Antibody variants against actinorhodin polyketide synthase

The surface that this antibody Fv covered on actinorhodin polyketide synthase was mostly helical, with a few adjoining loop residues, and it mixed hydrophobic side chains with many acidic ones. All structures and binding outcomes here were predicted, and none was measured.

Target sequence: MSANGVTALSIDDFTRILRESAGQDEGVDLSGDIADVSFTDLGYDSLALLEVAGRITRAYGVTLPDEDLDGAETPRAFVDLVNSSLSGS

Starting design: VH: QVQLVQSGAEVKKPGASVKVSCKGSGYTSTDYPIHWVRQAPGQRLEWIGEILPKYGTTRYNQKFKGRVTLTVDISASTAYMELSSLRSEDTAVYYCARQGPWSLALRIWGQGTLVTVSS VL: DVVMTQSPLSLPVTPGEPASISCRSSQSLQLSPDINLLNWYLQKPGQSPQLLIYGASNRASGVPDRFSGSGSGTDFTLKISRVEAEDVGVYYCMQNLHFPRTFGQGTKVEIK

Modelled complex:
């Protein structure tokens, strides 16, 4: 990596990650603009969300406090939380 | 800041019903389950069931199916557990707990409600 | 029902000493290679349970670094590197992959 800082997570990148990880057997609908649609309205259950969080934590090297995660109900809110954690480290 | 405050202790006779309330403050989401767990004196924790407030959907421990009903009043930020056909072995502290969406764990617990069933 | 078995059931410790609690499940709690749906709670005397560890190894907010969780599949361990007086109480493992959700018997940690 040529940059001196930690790369921020973009909503476009996160949306792509969600679409790449969605399986037909999960019942998740990621069509259209999803950034402000709640994860449960997109069809995610708690197990799927844990898996997504694990992937992001690993990829970005962040620790996401569980109490802050309660407020991350949409892709945009989650991206904001991740980036807030990156800038605070 | 998120708190779960449960209704007060109850004394009931066998065969009666009890309804325990669990009021949330600082509630920001209806998307994640509220669980009910009980603990008889000196015994382990025992899961009763869960309710997803947004849709009212429930899952029950089969041990209690037919006797327990979980409901939620979203406008009052209050979940309820009703247990019918009470027996002395139902004497326990009953807890409500909020599941963390990303932890899949019971992160916020109410203070507990003692239900005593005596003849 | 998935049976959760803790060992030991009683664990007297001297402050400053390590403690280790085992939890075994009758079925695998592994959802994916990195994800195990096993949680640990502490119930201090007279209090509600409080979350310590989720996903087998992740400390909940505010939980001191002396607590660590490990394991996968059916065998899990909670360790306290240096027990303090405020750590007394009953420790429970809980599985949240299978219905009904089930808890272990509890391990009572007390100062000897």
């Amino acid at each position: 990596m040529s940059a001196n800082g930690v790369t921020a997570l973009s909503i476009d990148d996160f949306t792509r990650i969600l679409r790449e990880s969605a399986g037909q057997d999960e019942g998740v609908d990621l069509s259209g603009d999803i950034a402000d649609v709640s994860f449960t309205d997109l069809g995610y259950d708690s197990l799927a969300l844990l898996e997504v969080a694990g992937r992001i934590t690993r990829a970005y090297g962040v620790t996401l406090p569980d109490e802050d995660l309660d407020g991350a109900e949409t892709p945009r809110a989650f991206v904001d939380l991740v980036n807030s954690s990156l800038s605070g480290s | 800041q998120v708190q779960l405050v449960q209704s007060g202790a109850e004394v009931k006779k066998p065969g009666a019903s009890v309804k325990v309330s669990c009021k949330g403050s600082g509630y920001t989401s209806t998307d994640y389950p509220i669980h009910w767990v009980r603990q008889a004196p000196g015994q382990r924790l025992e899961w009763i069931g869960e309710i997803l407030p947004k849709y009212g959907t429930t899952r029950y421990n089969q041990k209690f199916k037919g006797r327990v009903t979980l409901t939620v009043d979203i406008s009052a930020s209050t979940a309820y557990m009703e247990l019918s056909s009470l027996r002395s072995e139902d004497t326990a502290v009953y807890y409500c707990a909020r599941q963390g969406p990303w932890s899949l764990a019971l992160r916020i617990w109410g203070q507990g409600t003692l239900v005593t069933v005596s003849s | 029902d998935v049976v959760m078995t803790q060992s030991p059931l009683s664990l007297p410790v001297t402050p400053g000493e390590p403690a280790s609690i085992s939890c075994r499940s009758s079925q695998s709690l592994q959802l994916s290679p990195d994800i195990n749906l096993l949680n640990w709670y502490l119930q201090k005397p007279g209090q509600s349970p409080q979350l310590l560890i989720y996903g087998a190894s992740n400390r909940a907010s505010g939980v001191p670094d002396r607590f660590s969780g490990s394991g996968s599949g059916t065998d899990f361990t909670l360790k306290i590197s240096r027990v303090e007086a405020e750590d007394v109480g009953v420790y429970y493992c809980m599985q949240n992959l299978h219905f009904p959700r089930t808890f272990g018997q509890g391990t009572k940690v007390e100062i000897k």

Residues are numbered sequentially along each chain, not by an antibody scheme. Binder residues are marked VH or VL.

Trial 1 combined VH L104G in CDR-H3 with VL S32R in CDR-L1, and the variant was predicted to bind more weakly than the start. Neither design could be placed reliably on the target, so contacts offered no explanation, and the effects of the two changes could not be separated. The start remained the best design so far.

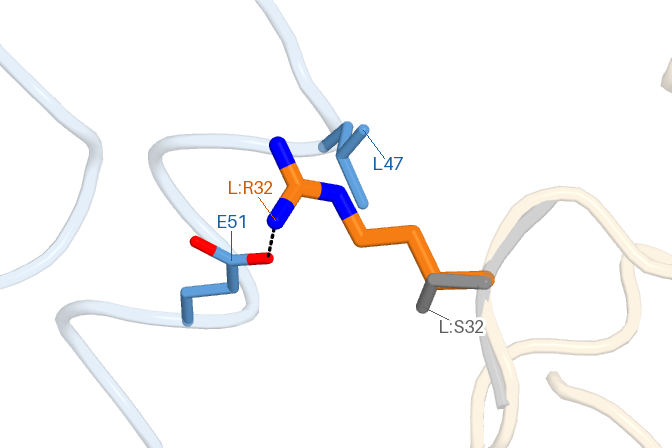
VL S32R near target L47 and E51, with the old binder laid onto the new pose; in close-ups the old side chain is gray, the new one orange and target residues blue. Throughout, dashed lines are the polar contacts of just the one model drawn; the discussion ignores those that don't recur across predictions.

Trial 2, VH W102Y in CDR-H3, was predicted to bind more tightly. Where the start had no dependable placement, the tyrosine now lay against target L49, L50 and L69. It hydrogen-bonded to the backbone of target A72, while its own backbone bonded to target D66. A smaller ring tipped with a hydroxyl probably suited this hydrophobic patch and its polar edge better than the bulky indole. The change was carried forward.

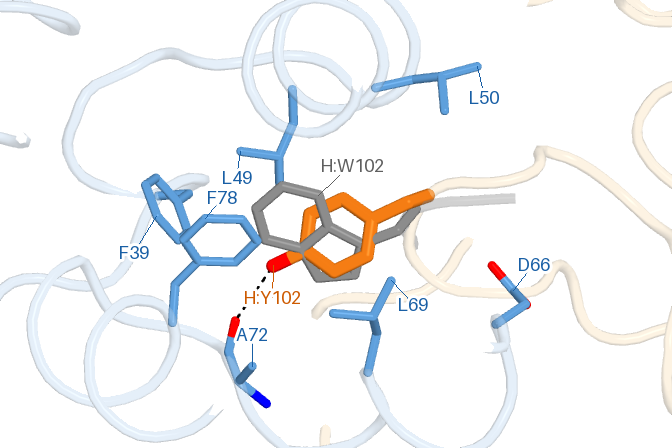
VH W102Y among target F39, L49, L50, D66, L69, A72 and F78.

In trial 3, VH Y32H in CDR-H1 left predicted binding about the same. The tyrosine had only grazed target L69, D70, G71 and E73, and the histidine likewise just reached D70 and E73. Exchanging one marginal contact for another apparently mattered little, and the tyrosine stayed.

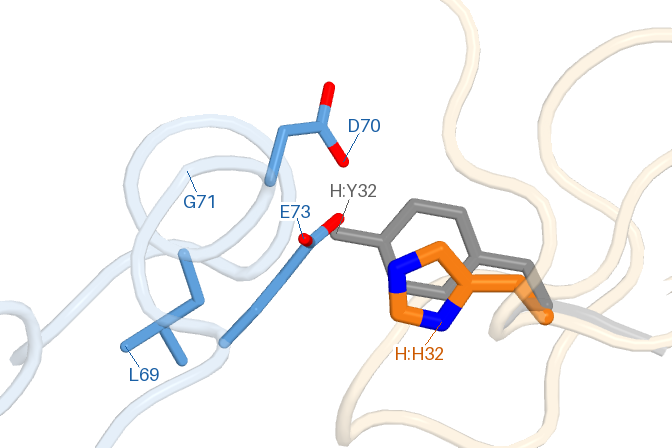
VH Y32H beside target L69, D70, G71 and E73.

Trial 4 introduced VL L37K/L97T, which was predicted to bind far more weakly. VL L37 in CDR-L1 had rested on target L50, and VL L97 in CDR-L3 on target L47. With both replaced, the binder's position became uncertain. Charged or polar groups are plausibly poor partners for these target leucines, although neither change was tested alone. Both were discarded.

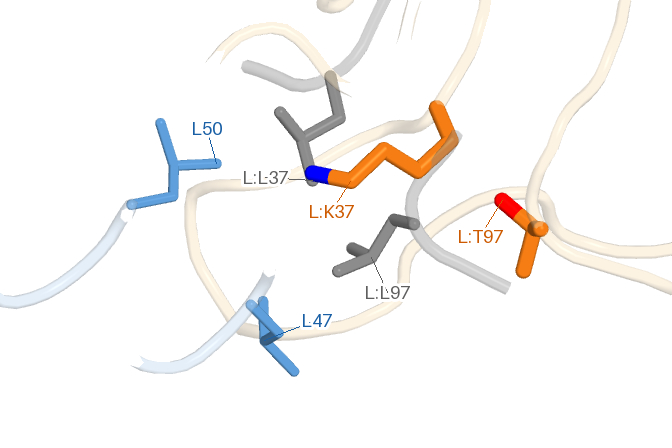
VL L37K/L97T with target L47 and L50.

Trial 5 paired VH P101L in CDR-H3 with VL Q30E in CDR-L1, and predicted binding was essentially unchanged. The proline had touched target L69 and D70, whereas the leucine reached L49 and E73 and made a backbone hydrogen bond to D70. VH Y32 and Y102 gained packing, but VH Y55 lost its hold on target T40 and D41, and VH S103 lost a backbone bond to target D66. These shifts may have cancelled out. VL position 30 made no consistent contact in either form, and the pair was not adopted.

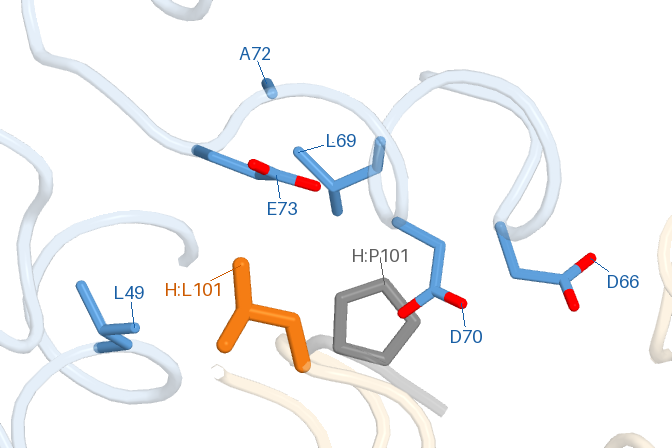
VH P101L with target L49, D66, L69, D70, A72 and E73.

With VH S29E in CDR-H1, the variant in trial 6 was predicted to bind far more weakly. The serine had hydrogen-bonded to target E73, and the glutamate version had no reliable pose. Putting a longer, negative side chain next to another carboxylate probably replaced that bond with repulsion. Serine was retained.

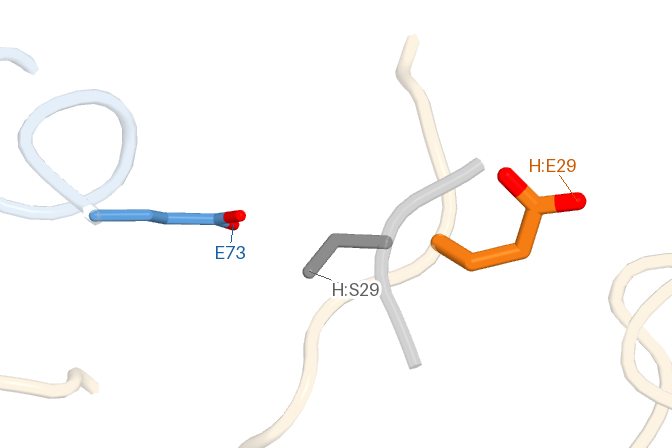
VH S29E next to target E73.

Trial 7 tested VH L104Y, and the design was predicted to bind more weakly. The leucine had nestled against target S46, L47 and L50, while the tyrosine variant could not be positioned with confidence. The larger ring may have been hard to accommodate in this version of the interface. The best design so far kept its leucine.

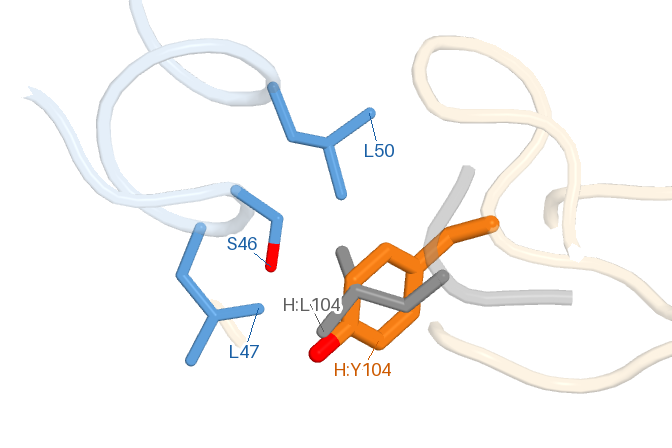
VH L104Y with target S46, L47 and L50.

In trial 8, VL L37W was predicted to bind far more weakly. The leucine had contacted target L50, and with tryptophan no trustworthy complex emerged. Since both residues are hydrophobic, size or shape was the likelier problem. The change was dropped.

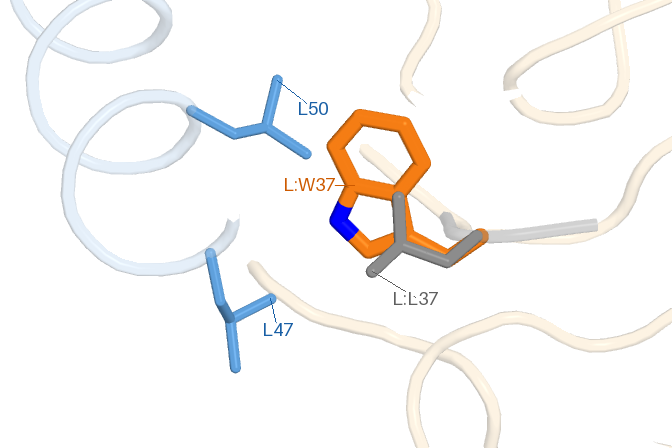
VL L37W near target L47 and L50, with the variant laid onto the earlier design's pose.

Trial 9 made VL S61R/N96T, giving a design predicted to bind more tightly. In CDR-L2, the serine had scarcely reached target E67. The arginine packed against E67, hydrogen-bonded to it through its own backbone and formed a salt bridge with target D68. VL position 96 in CDR-L3 had no lasting target contact before or after. A long, positive side chain beside two acids offered a plausible explanation, but the trial did not isolate it. Both changes were carried forward.

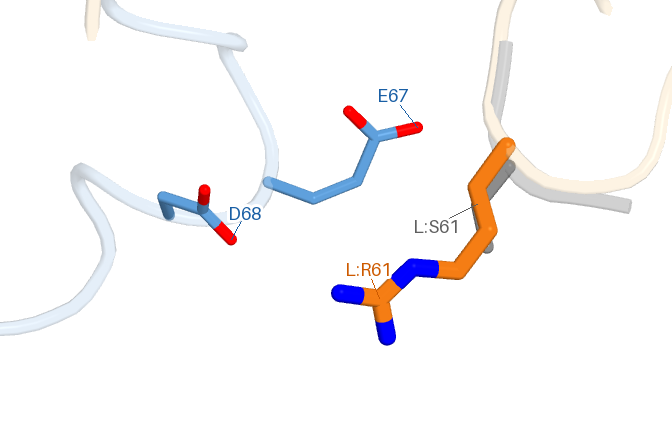
VL S61R beside target E67 and D68.

Trial 10 applied VH P101L alone, and this variant was predicted to bind more tightly. The proline's contacts with target D66, L69 and D70 gave way to leucine contacts with L49 and E73, and VH Y102 gained packing against target A72. In exchange, VH Y55 lost packing against target T40, and VH Y102 and S103 lost backbone bonds to target D66. Reaching the hydrophobic L49 may have outweighed those losses here. Trial 5 had included VL Q30E and lacked VL S61R/N96T, so either difference could account for its neutral outcome. The leucine was kept.

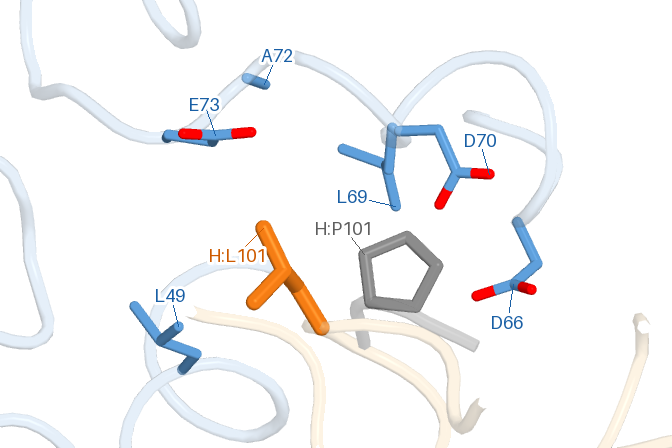
VH P101L among target L49, D66, L69, D70, A72 and E73.

In trial 11, VH L101Y was predicted to bind about as tightly as the best design so far. Tyrosine preserved the contacts with target L49 and E73, extended to F39 and T40, and made hydrogen bonds with D70 and the E73 backbone. VL L97 also gained packing against target L47. However, hydrogen bonds from VH Y32 to target E73 and from VH K54 to target T40 disappeared, perhaps offsetting the gains. Leucine stayed.

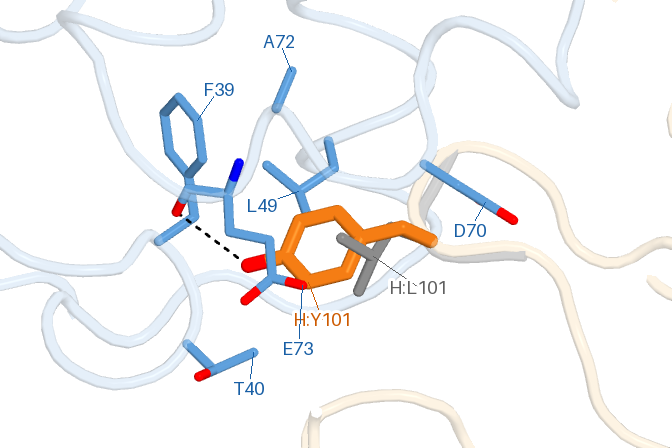
VH L101Y with target F39, T40, L49, D70, A72 and E73.

The change in trial 12 was VL L37Y, predicted to bind more weakly. By now the leucine only brushed target L47 and L50. Tyrosine packed against both, and it and VL S32 each gained a hydrogen bond to target E51. These added contacts did not explain the outcome, although the tryptophan result also suggested that large rings suited this position poorly. The change was rejected.

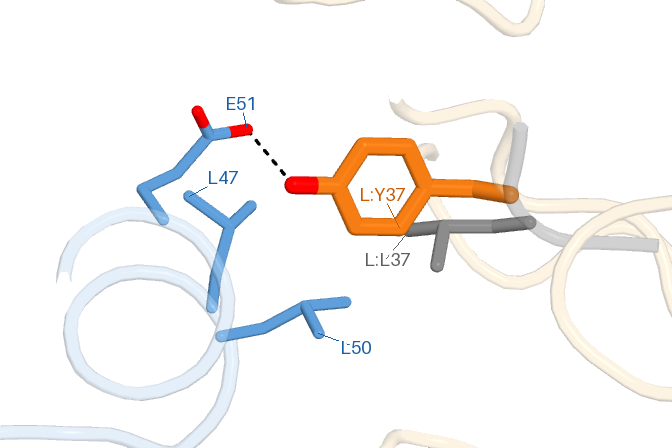
VL L37Y with target L47, L50 and E51.

Trial 13 put VH Q99R into CDR-H3, and the result was predicted to bind more weakly. Both side chains hydrogen-bonded to target S46, so the contacts left the difference unexplained. Extra positive charge was evidently no guarantee of improvement, even against an acidic target. Glutamine was retained.

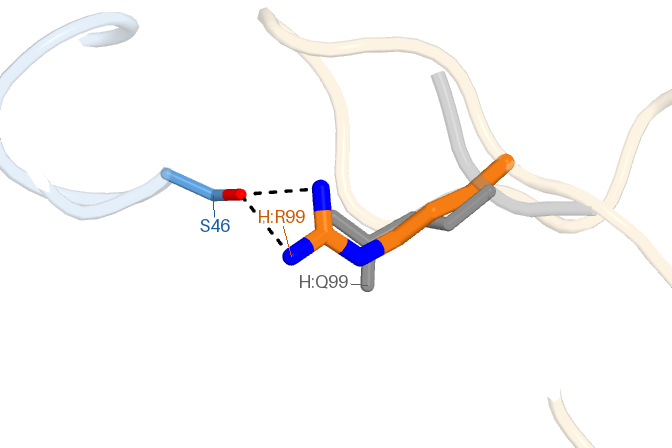
VH Q99R next to target S46.

Trial 14 repeated VH L104Y, with no appreciable change in predicted binding. Leucine and tyrosine both lay against target S46 and L47, and VL R61 regained a backbone bond to target E67. Unlike in trial 7, the leucine being replaced was not packed against target L50, so there may have been less to lose. The tyrosine was not adopted.

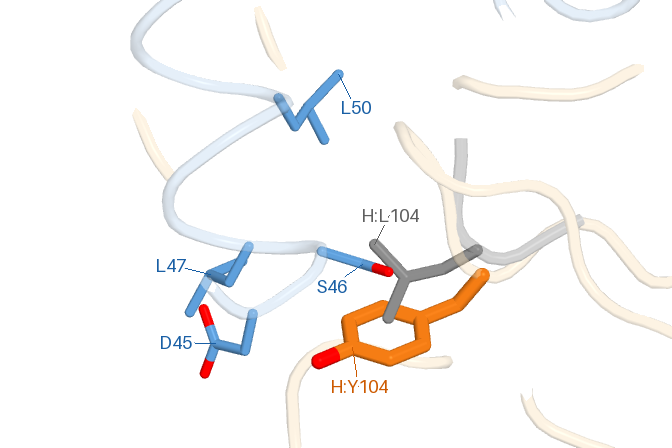
VH L104Y with target D45, S46, L47 and L50.

Trial 15 returned to VH Y32H, which was now predicted to bind more tightly. The tyrosine had packed against target D70 and hydrogen-bonded to E73 and the G71 backbone. Histidine kept only the packing, and VH R98 lost a salt bridge to target D70, while VH L101 gained both packing and a backbone bond there. The smaller ring may have let VH L101 settle more closely. That would fit the neutral result of trial 3, when this position still held proline. The change was kept.

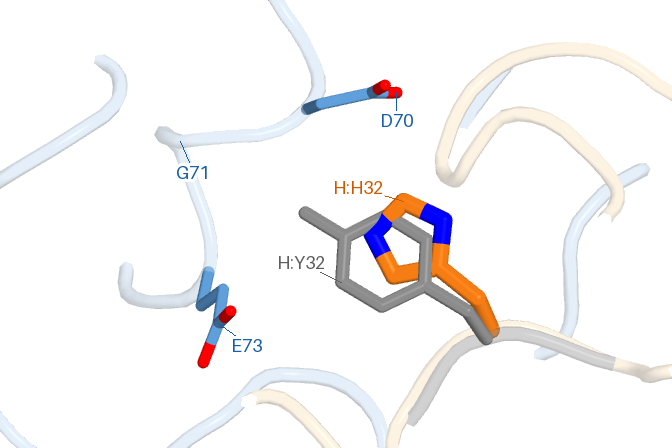
VH Y32H beside target D70, G71 and E73.

The best design overall carried VH Y32H/P101L/W102Y and VL S61R/N96T. It was predicted to bind far more tightly than the start, and its interface was modelled with confidence.

Final design: VH: QVQLVQSGAEVKKPGASVKVSCKGSGYTSTDHPIHWVRQAPGQRLEWIGEILPKYGTTRYNQKFKGRVTLTVDISASTAYMELSSLRSEDTAVYYCARQGLYSLALRIWGQGTLVTVSS VL: DVVMTQSPLSLPVTPGEPASISCRSSQSLQLSPDINLLNWYLQKPGQSPQLLIYGASNRARGVPDRFSGSGSGTDFTLKISRVEAEDVGVYYCMQTLHFPRTFGQGTKVEIK

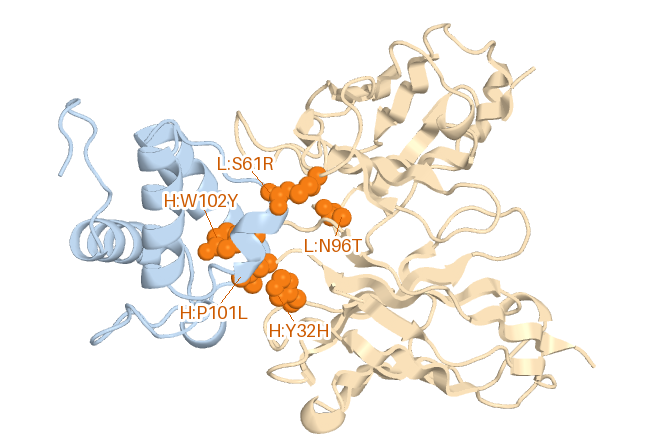
The whole final complex, with the target pale blue, the binder pale orange and the side chains that differ from the start as orange spheres.

Taken together, the predictions favored a binder whose CDR-H3 covered the target's hydrophobic patch. Tyrosine at VH 102 lay against target L49, A53, L69 and F78 and bonded to the A72 backbone. Leucine at VH 101 reached target L49, and leucine at VH 104 covered target S46 and L47, with tyrosine offering no advantage at either position. VL I35 covered target L50, and histidine was preferred at VH 32 in the design that already had VH L101.

Around that center, the favored design met target acids with hydrogen-bond donors and positive charges. VH S29 paired with target E73, and VL R61, introduced together with VL T96, with target E67 and D68. Though never varied, VH K54 formed a salt bridge with target D41, and VH R107 with target D66 and D70. The predictions argued against glutamate at VH 29, arginine at VH 99, tryptophan at VH 102, large aromatic rings at VL 37, and replacing the leucines at VL 37 and 97 together with charged or polar residues.